Researcher: The target is YoeB from Aerococcaceae, an endoribonuclease, and the binder is a nanobody.

Target sequence: MKIHWSRRAVIEREYWKEHNPKVYDKLYQLLGAIKETPYQGLGKREALKFDLSGYWSRRLTRQDRLVYRVTDQAIEVLSCKYHY

Starting nanobody: EVQLVESGGGLVQPGGSLRLSCAASGFTFRGSDMSWVRQAPGKGLEWVADIPPGGGFEYYVDSVKGRFTISRDNAKKSLYLQMNSLRAEDTAVYYCARASFGEDGSPVKFHRGQGTLVTVSS

Folding the sequences together gives this model.
Amino acid sequence: MKIHWSRRAVIEREYWKEHNPKVYDKLYQLLGAIKETPYQGLGKREALKFDLSGYWSRRLTRQDRLVYRVTDQAIEVLSCKYHY
Amino acid sequence: EVQLVESGGGLVQPGGSLRLSCAASGFTFRGSDMSWVRQAPGKGLEWVADIPPGGGFEYYVDSVKGRFTISRDNAKKSLYLQMNSLRAEDTAVYYCARASFGEDGSPVKFHRGQGTLVTVSS
Repeated sequence: MKIHWSRRAVIEREYWKEHNPKVYDKLYQLLGAIKETPYQGLGKREALKFDLSGYWSRRLTRQDRLVYRVTDQAIEVLSCKYHY
Repeated sequence: EVQLVESGGGLVQPGGSLRLSCAASGFTFRGSDMSWVRQAPGKGLEWVADIPPGGGFEYYVDSVKGRFTISRDNAKKSLYLQMNSLRAEDTAVYYCARASFGEDGSPVKFHRGQGTLVTVSS
């Protein structure tokens, strides 16, 4: 299963890689867990409230979330830096 | 099917303004990261601005920062680009786009419309 990134998700991943390697490592830890069990939660996963058709959220930090969707081909990462 | 239809281009003098619009259908618009991409005559594609599903935290290429504003209306499934203080180098076909990228940064999914021509000329 491959990982596909939105443009925003690429920018946010590189931000974490440069400015907080621990969060960058957590991001890939969560993605690894999702690859192994795409629909089971190893931490909190929540369906997004707005009809985002199969998108899920997992905590990265107190202020940040990994927002993703699983397809037959890939984990599609929409964003990985949420503060708003 | 995915459809993206750009409009609002035209001829404008340097220093002028234009507002581009994009009508989207055939996918979950409010859940998609959306972009404006432009292609100047004889050049490759340049990613101009990006906006996440919820709005806010927009990203711009340096050459347009402070002059262009990307926005969206999820209820209308519409994407916008307000272009102010236009310059000759902004002359291009502008595309509304939905894209995703692999680990190496190359696009793996890329949907765009036919584009709308912006010509900045005195």

Where does the nanobody sit?

Modeller: It covers the target's strand around His4 and Trp5, the following helix from Arg7 to Arg13, and nearby residues such as Glu76, Leu78 and Tyr84. Numbering runs sequentially along each chain, without an antibody scheme. All structures and outcomes here come from comparing computed models of the complex, and none is measured.

Researcher: What does V108Y do in CDR3?

Modeller: This mutant is predicted to bind worse. Val108 rests against target His4, whereas with tyrosine the nanobody has no reliable placement. The larger ring may not fit there.

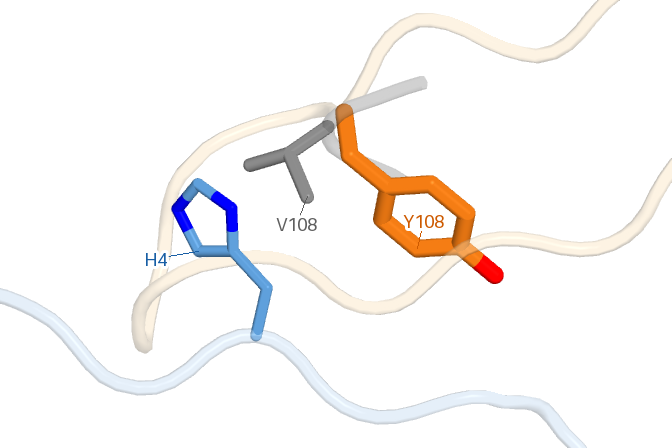
V108Y laid onto the earlier pose near target His4, with the old side chain gray, the new one orange and the target blue. Only one of the repeated predictions is pictured each time, with dashes for its possible hydrogen bonds; the discussion ignores those that don't recur across predictions.

Researcher: And F101N, in the same loop?

Modeller: Predicted binding is far worse. Phe101 forms a backbone-to-backbone hydrogen bond with target Trp5 and lies against target Ser6, Arg7 and Val10. The mutant's position is uncertain. Asparagine could offer the same backbone bond, so the loss of the broad, nonpolar ring is the likelier cause.

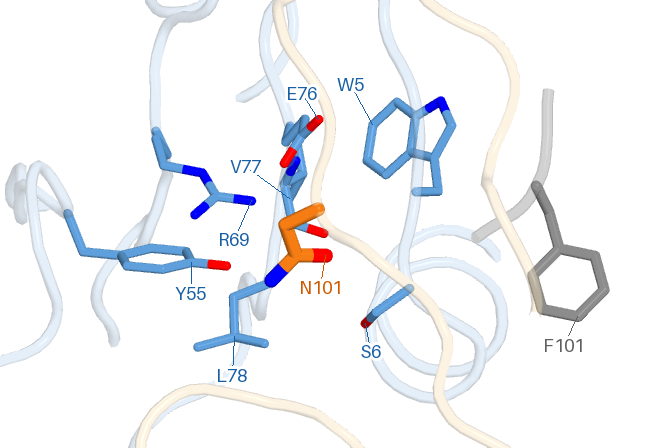
F101N overlaid on the earlier pose, with target residues including Trp5, Ser6 and Leu78.

Researcher: What about G31A+F57M+Y59D, across CDR1 and CDR2?

Modeller: It is predicted to bind about the same. Ala31 touches target Tyr55 and makes a backbone hydrogen bond to it, where glycine only grazed. Met57 keeps phenylalanine's contact with target Tyr84, adding target Tyr82 and a backbone hydrogen bond to Arg8. However, Asp59 gives up tyrosine's contact with target Ile11, and Phe101 loses target Ser6. Gains and losses may cancel, and the starting design stays.

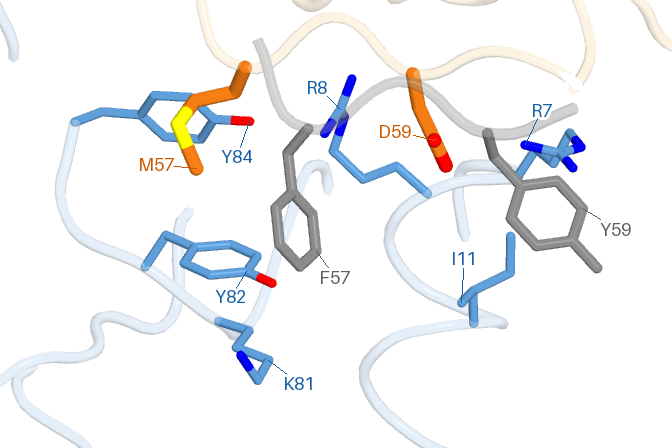
F57M and Y59D, with target residues including Arg8, Ile11, Tyr82 and Tyr84.

Researcher: How does R30S fare in CDR1?

Modeller: Predicted binding is essentially unchanged, and the mutation is not kept. Arg30 only brushes target Asp51 and Leu52, and serine makes no lasting contact, which suggests a peripheral position. Elsewhere, binder Glu103 gains target Ile3 but loses its salt bridge to target Arg13, and Phe101 slips off target Ser6.

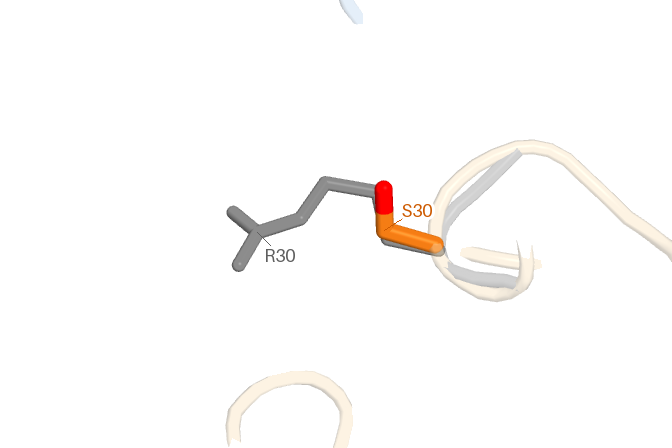
R30S, with the old binder laid onto the new pose and no target residue near enough to draw.

Researcher: And R30S+A99F+E103G, which adds two CDR3 mutations?

Modeller: That mutant is predicted to bind far worse, with no dependable pose. Glu103 had lain against target Trp5, hydrogen-bonded to Trp5 and Tyr28, and paired with Arg13. Glycine has no side chain to do this. Ala99 had only skimmed target Ser6 and Arg7, where phenylalanine might crowd. R30S alone was neutral, so suspicion falls on the other two, which cannot be separated here.

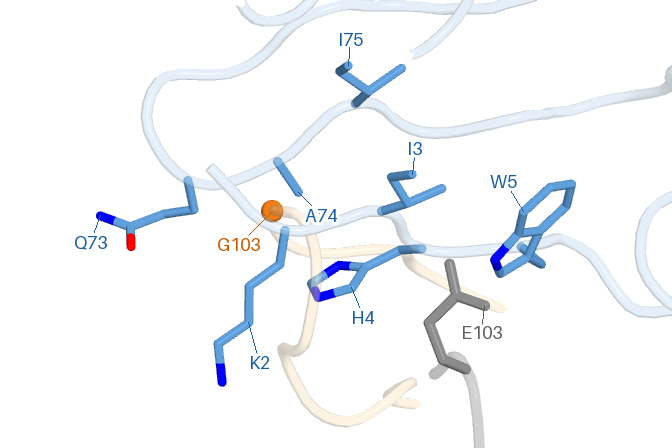
E103G superimposed on the earlier pose, with target residues including Ile3, His4 and Trp5.

Researcher: What does E103I do alone?

Modeller: Binding is predicted to be worse, and the nanobody's placement becomes unclear. Isoleucine offers a nonpolar surface, but cannot replace glutamate's hydrogen bonds to target Trp5 and Tyr28 or its charge pairing with Arg13. This patch appears to favor the carboxylate.

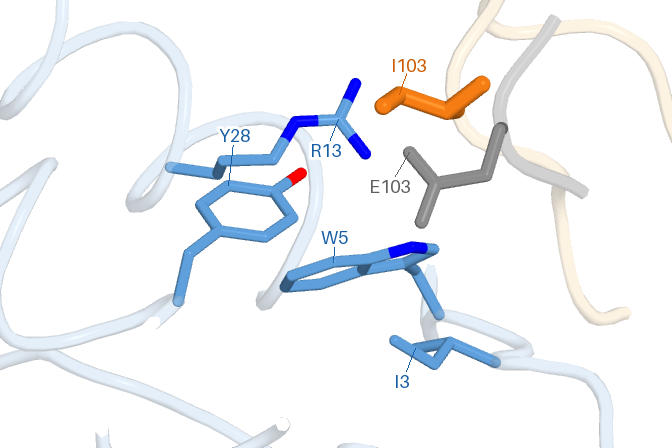
E103I beside target Ile3, Trp5, Arg13 and Tyr28.

Researcher: What happens with D50I in CDR2?

Modeller: The prediction is far worse binding. Asp50 sits against target Arg7 and forms a salt bridge with it, while the mutant has no trustworthy pose. Isoleucine probably leaves that arginine's positive charge in the interface without its partner.

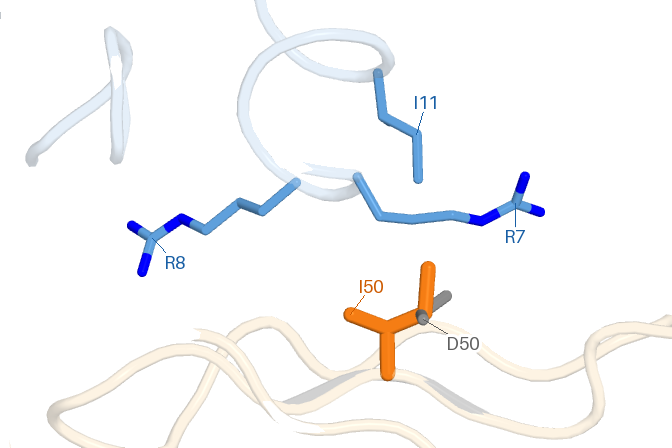
D50I laid onto the earlier pose near target Arg7, Arg8 and Ile11.

Researcher: And F57W+F101Y+E103I?

Modeller: Together they are predicted to bind far worse, so the start remains the best design so far. The original residues met target Tyr84, the stretch from Trp5 to Val10, and the patch around Arg13, respectively. The new contacts are too uncertain to read. E103I hurts alone and plausibly contributes, but the other mutations' shares are unknown.

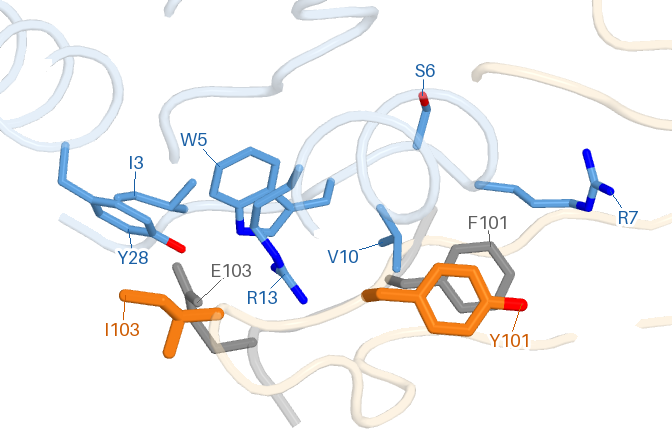
F101Y and E103I, with target residues including Trp5, Arg7, Arg13 and Tyr28.

Researcher: What about F57E in CDR2?

Modeller: It is predicted to bind better and becomes the best design so far. Position 57 trades its ring contact with target Tyr84 for a backbone hydrogen bond to target Arg8, and binder Pro53 gains contact with target Leu52. A negative charge may suit the arginine's neighborhood, though no salt bridge appears and a backbone bond does not require glutamate.

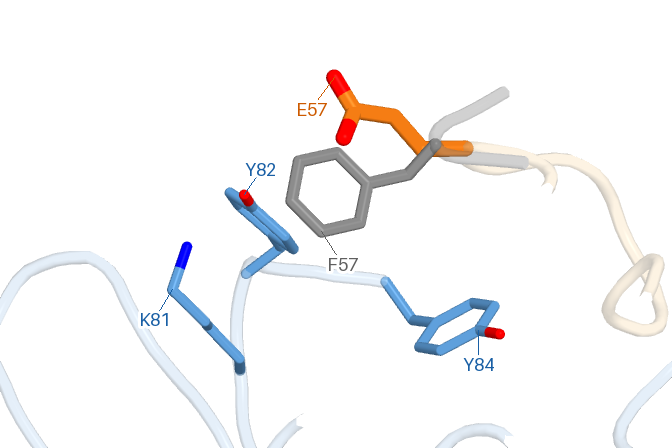
F57E alongside target Lys81, Tyr82 and Tyr84.

Researcher: With Glu57 in place, what does Y59W do?

Modeller: Predicted binding gets worse, so Tyr59 stays. Tyrosine at this CDR2 position leans on target Ile11, whereas tryptophan leans on target Arg7. Binder Asp33 also loses contact with target Ser6. The bulkier ring seems to settle differently and disturb the nearby fit.

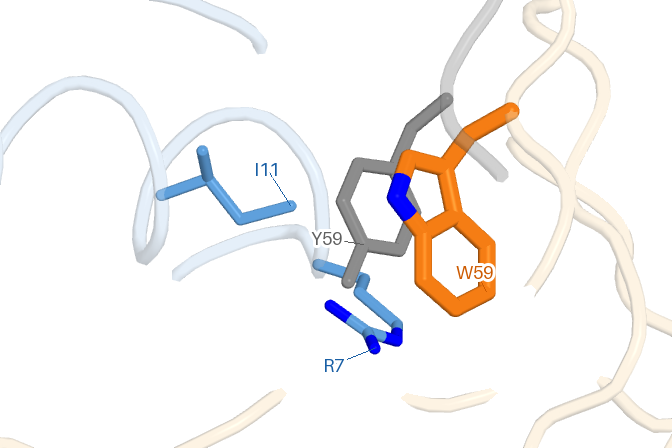
Y59W next to target Arg7 and Ile11.

Researcher: How about G55T+E57F+S100T, spanning CDR2 and CDR3?

Modeller: This combination is predicted to bind better, and all three mutations carry forward. The restored Phe57 lies against target Arg8 and Tyr82, replacing Glu57's backbone bond. Position 55 has no persistent target contact before or after, and position 100 still only grazes target His4 and Trp5. The branched threonines might steady their loops, but the contacts do not clearly explain the gain, and no single mutation can take credit.

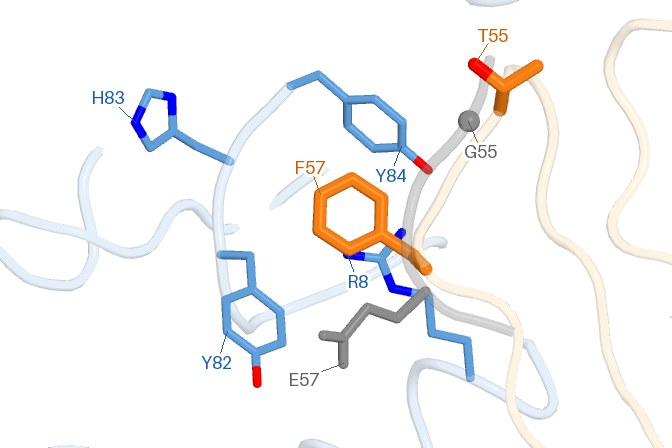
E57F and G55T with target Arg8, Tyr82, His83 and Tyr84.

Researcher: What does F101M do on that background?

Modeller: It is predicted to bind far worse. Phe101 still had its backbone bond to target Trp5 and its contacts with Ser6, Arg7 and Val10, while methionine yields no well-defined complex. Being hydrophobic is apparently insufficient, perhaps because a flexible chain cannot stand in for a flat ring.

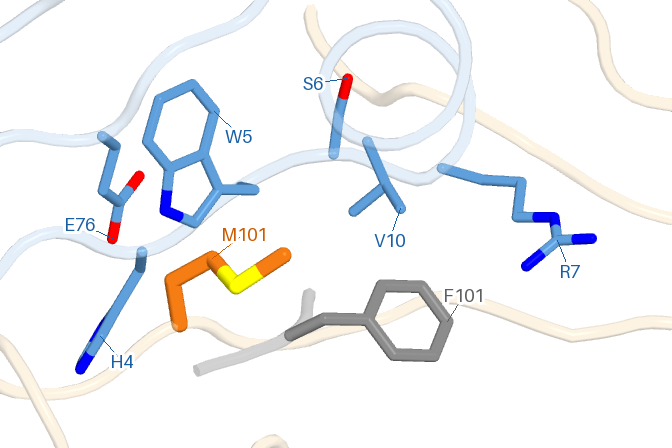
F101M overlaid on the earlier pose, with target residues including Trp5, Ser6, Arg7 and Val10.

Researcher: And G31E+T100I+F101Y?

Modeller: Far worse binding is predicted, and the set is dropped. In the best design so far, Gly31 makes a backbone hydrogen bond to target Tyr55, Thr100 lightly touches target His4 and Trp5, and Phe101 lies against the start of the target helix. The mutant cannot be placed reliably, so its contacts cannot identify the cause.

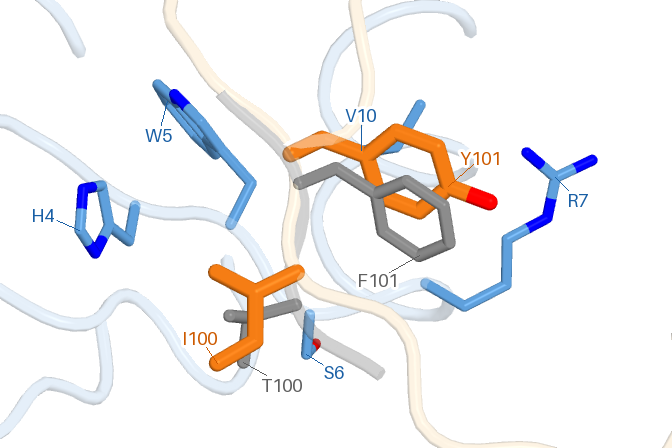
F101Y and T100I near target His4, Trp5, Ser6, Arg7 and Val10.

Researcher: What about F101Y by itself?

Modeller: This mutant is predicted to bind better and is now the best design so far. Tyr101 keeps the backbone bond to target Trp5 and the contacts with Arg7 and Val10, loses Ser6, and adds a hydrogen bond to Arg7. Tyrosine plausibly preserves the ring's fit while supplying a polar group.

Nearby, framework Trp47 reaches target Ile11, and binder Tyr59 meets target Arg8 and hydrogen-bonds to target Glu12, although Phe57 loses Arg8. The two earlier combinations containing F101Y therefore probably suffered from their other mutations, or from how the mutations interacted.

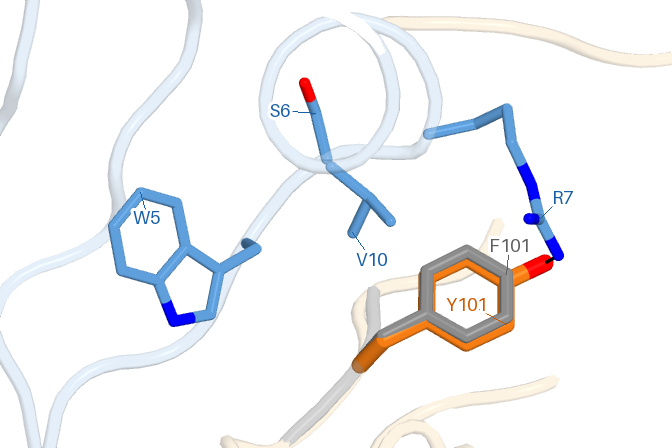
F101Y with target Trp5, Ser6, Arg7 and Val10.

Researcher: How does Y101W compare?

Modeller: Its predicted binding is far worse, so tyrosine stays. Trp101 retains the backbone bond and touches target Trp5, Arg7 and Val10, but lacks the hydrogen bond to Arg7. Binder Trp47 loses target Ile11, and Tyr59 loses target Glu12. Binder Asp33 gains a hydrogen bond to the target's Arg7 backbone and Phe57 regains target Arg8, evidently without compensating. The larger ring may shift its neighbors out of place.

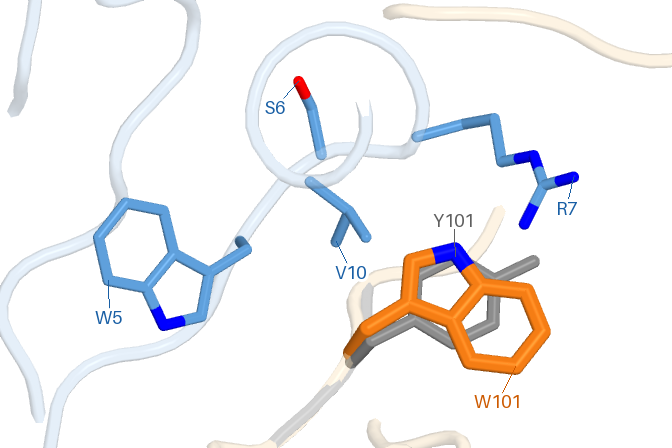
Y101W beside target Trp5, Ser6, Arg7 and Val10.

Researcher: And D33L in CDR1?

Modeller: It is predicted to bind far worse. Asp33 rests on target Ser6, whereas leucine contacts target Leu78. Binder Pro52 also moves from target Arg8 to Leu78, Pro53 loses a backbone hydrogen bond to target Tyr84, and Phe57 leaves target Tyr82. New backbone hydrogen bonds link Gly31 to target Arg69 and Glu103 to target Arg13. Leucine may draw the loops toward a nonpolar spot at the expense of the wider fit.

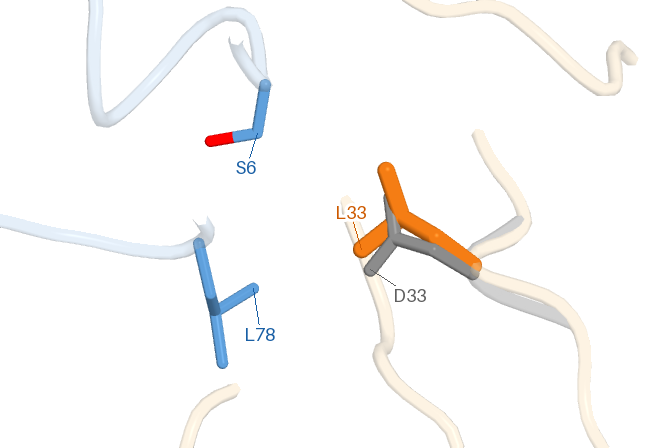
D33L near target Ser6 and Leu78, with the old binder laid onto the new pose.

Researcher: Which design is best overall?

Modeller: The one carrying G55T+S100T+F101Y relative to the start, with position 57 back at phenylalanine. It is predicted to bind far better than the starting nanobody, and its interface is modelled with confidence.

Final sequence: EVQLVESGGGLVQPGGSLRLSCAASGFTFRGSDMSWVRQAPGKGLEWVADIPPGTGFEYYVDSVKGRFTISRDNAKKSLYLQMNSLRAEDTAVYYCARATYGEDGSPVKFHRGQGTLVTVSS

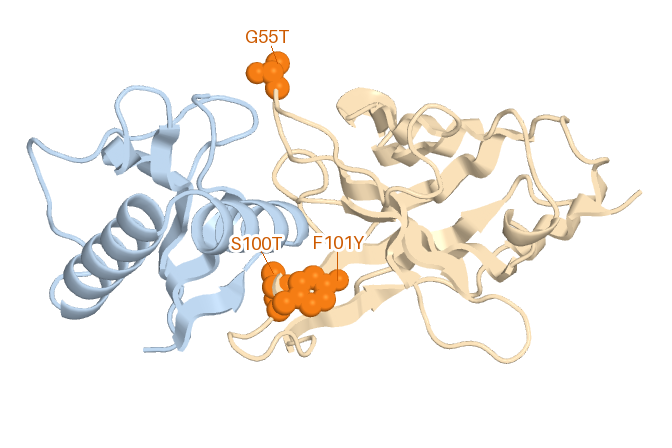
The whole final complex, with the target pale blue, the binder pale orange and side chains that differ from the start as orange spheres.

Researcher: What does this target want from a binder?

Modeller: The predictions favor a CDR3 whose backbone pairs with target Trp5 at position 101, with a single aromatic ring there against target Arg7 and Val10. Tyrosine does best, followed by phenylalanine. They also favor glutamate at 103 for target Trp5, Arg13 and Tyr28, aspartate at 33 beside target Ser6, and aspartate at 50 against target Arg7, although the final model shows that pair touching without the original salt bridge.

Around this core, compact Val108 suits target His4, and Tyr59 suits target Ile11 and Glu12. Binder positions 30 and 57 appear more tolerant, and the threonines at 55 and 100 are supported only as part of a combination. The predictions argue against replacing the acids at 33, 50 or 103 with hydrophobic residues, removing the ring at 101, or putting larger rings at 59, 101 or 108.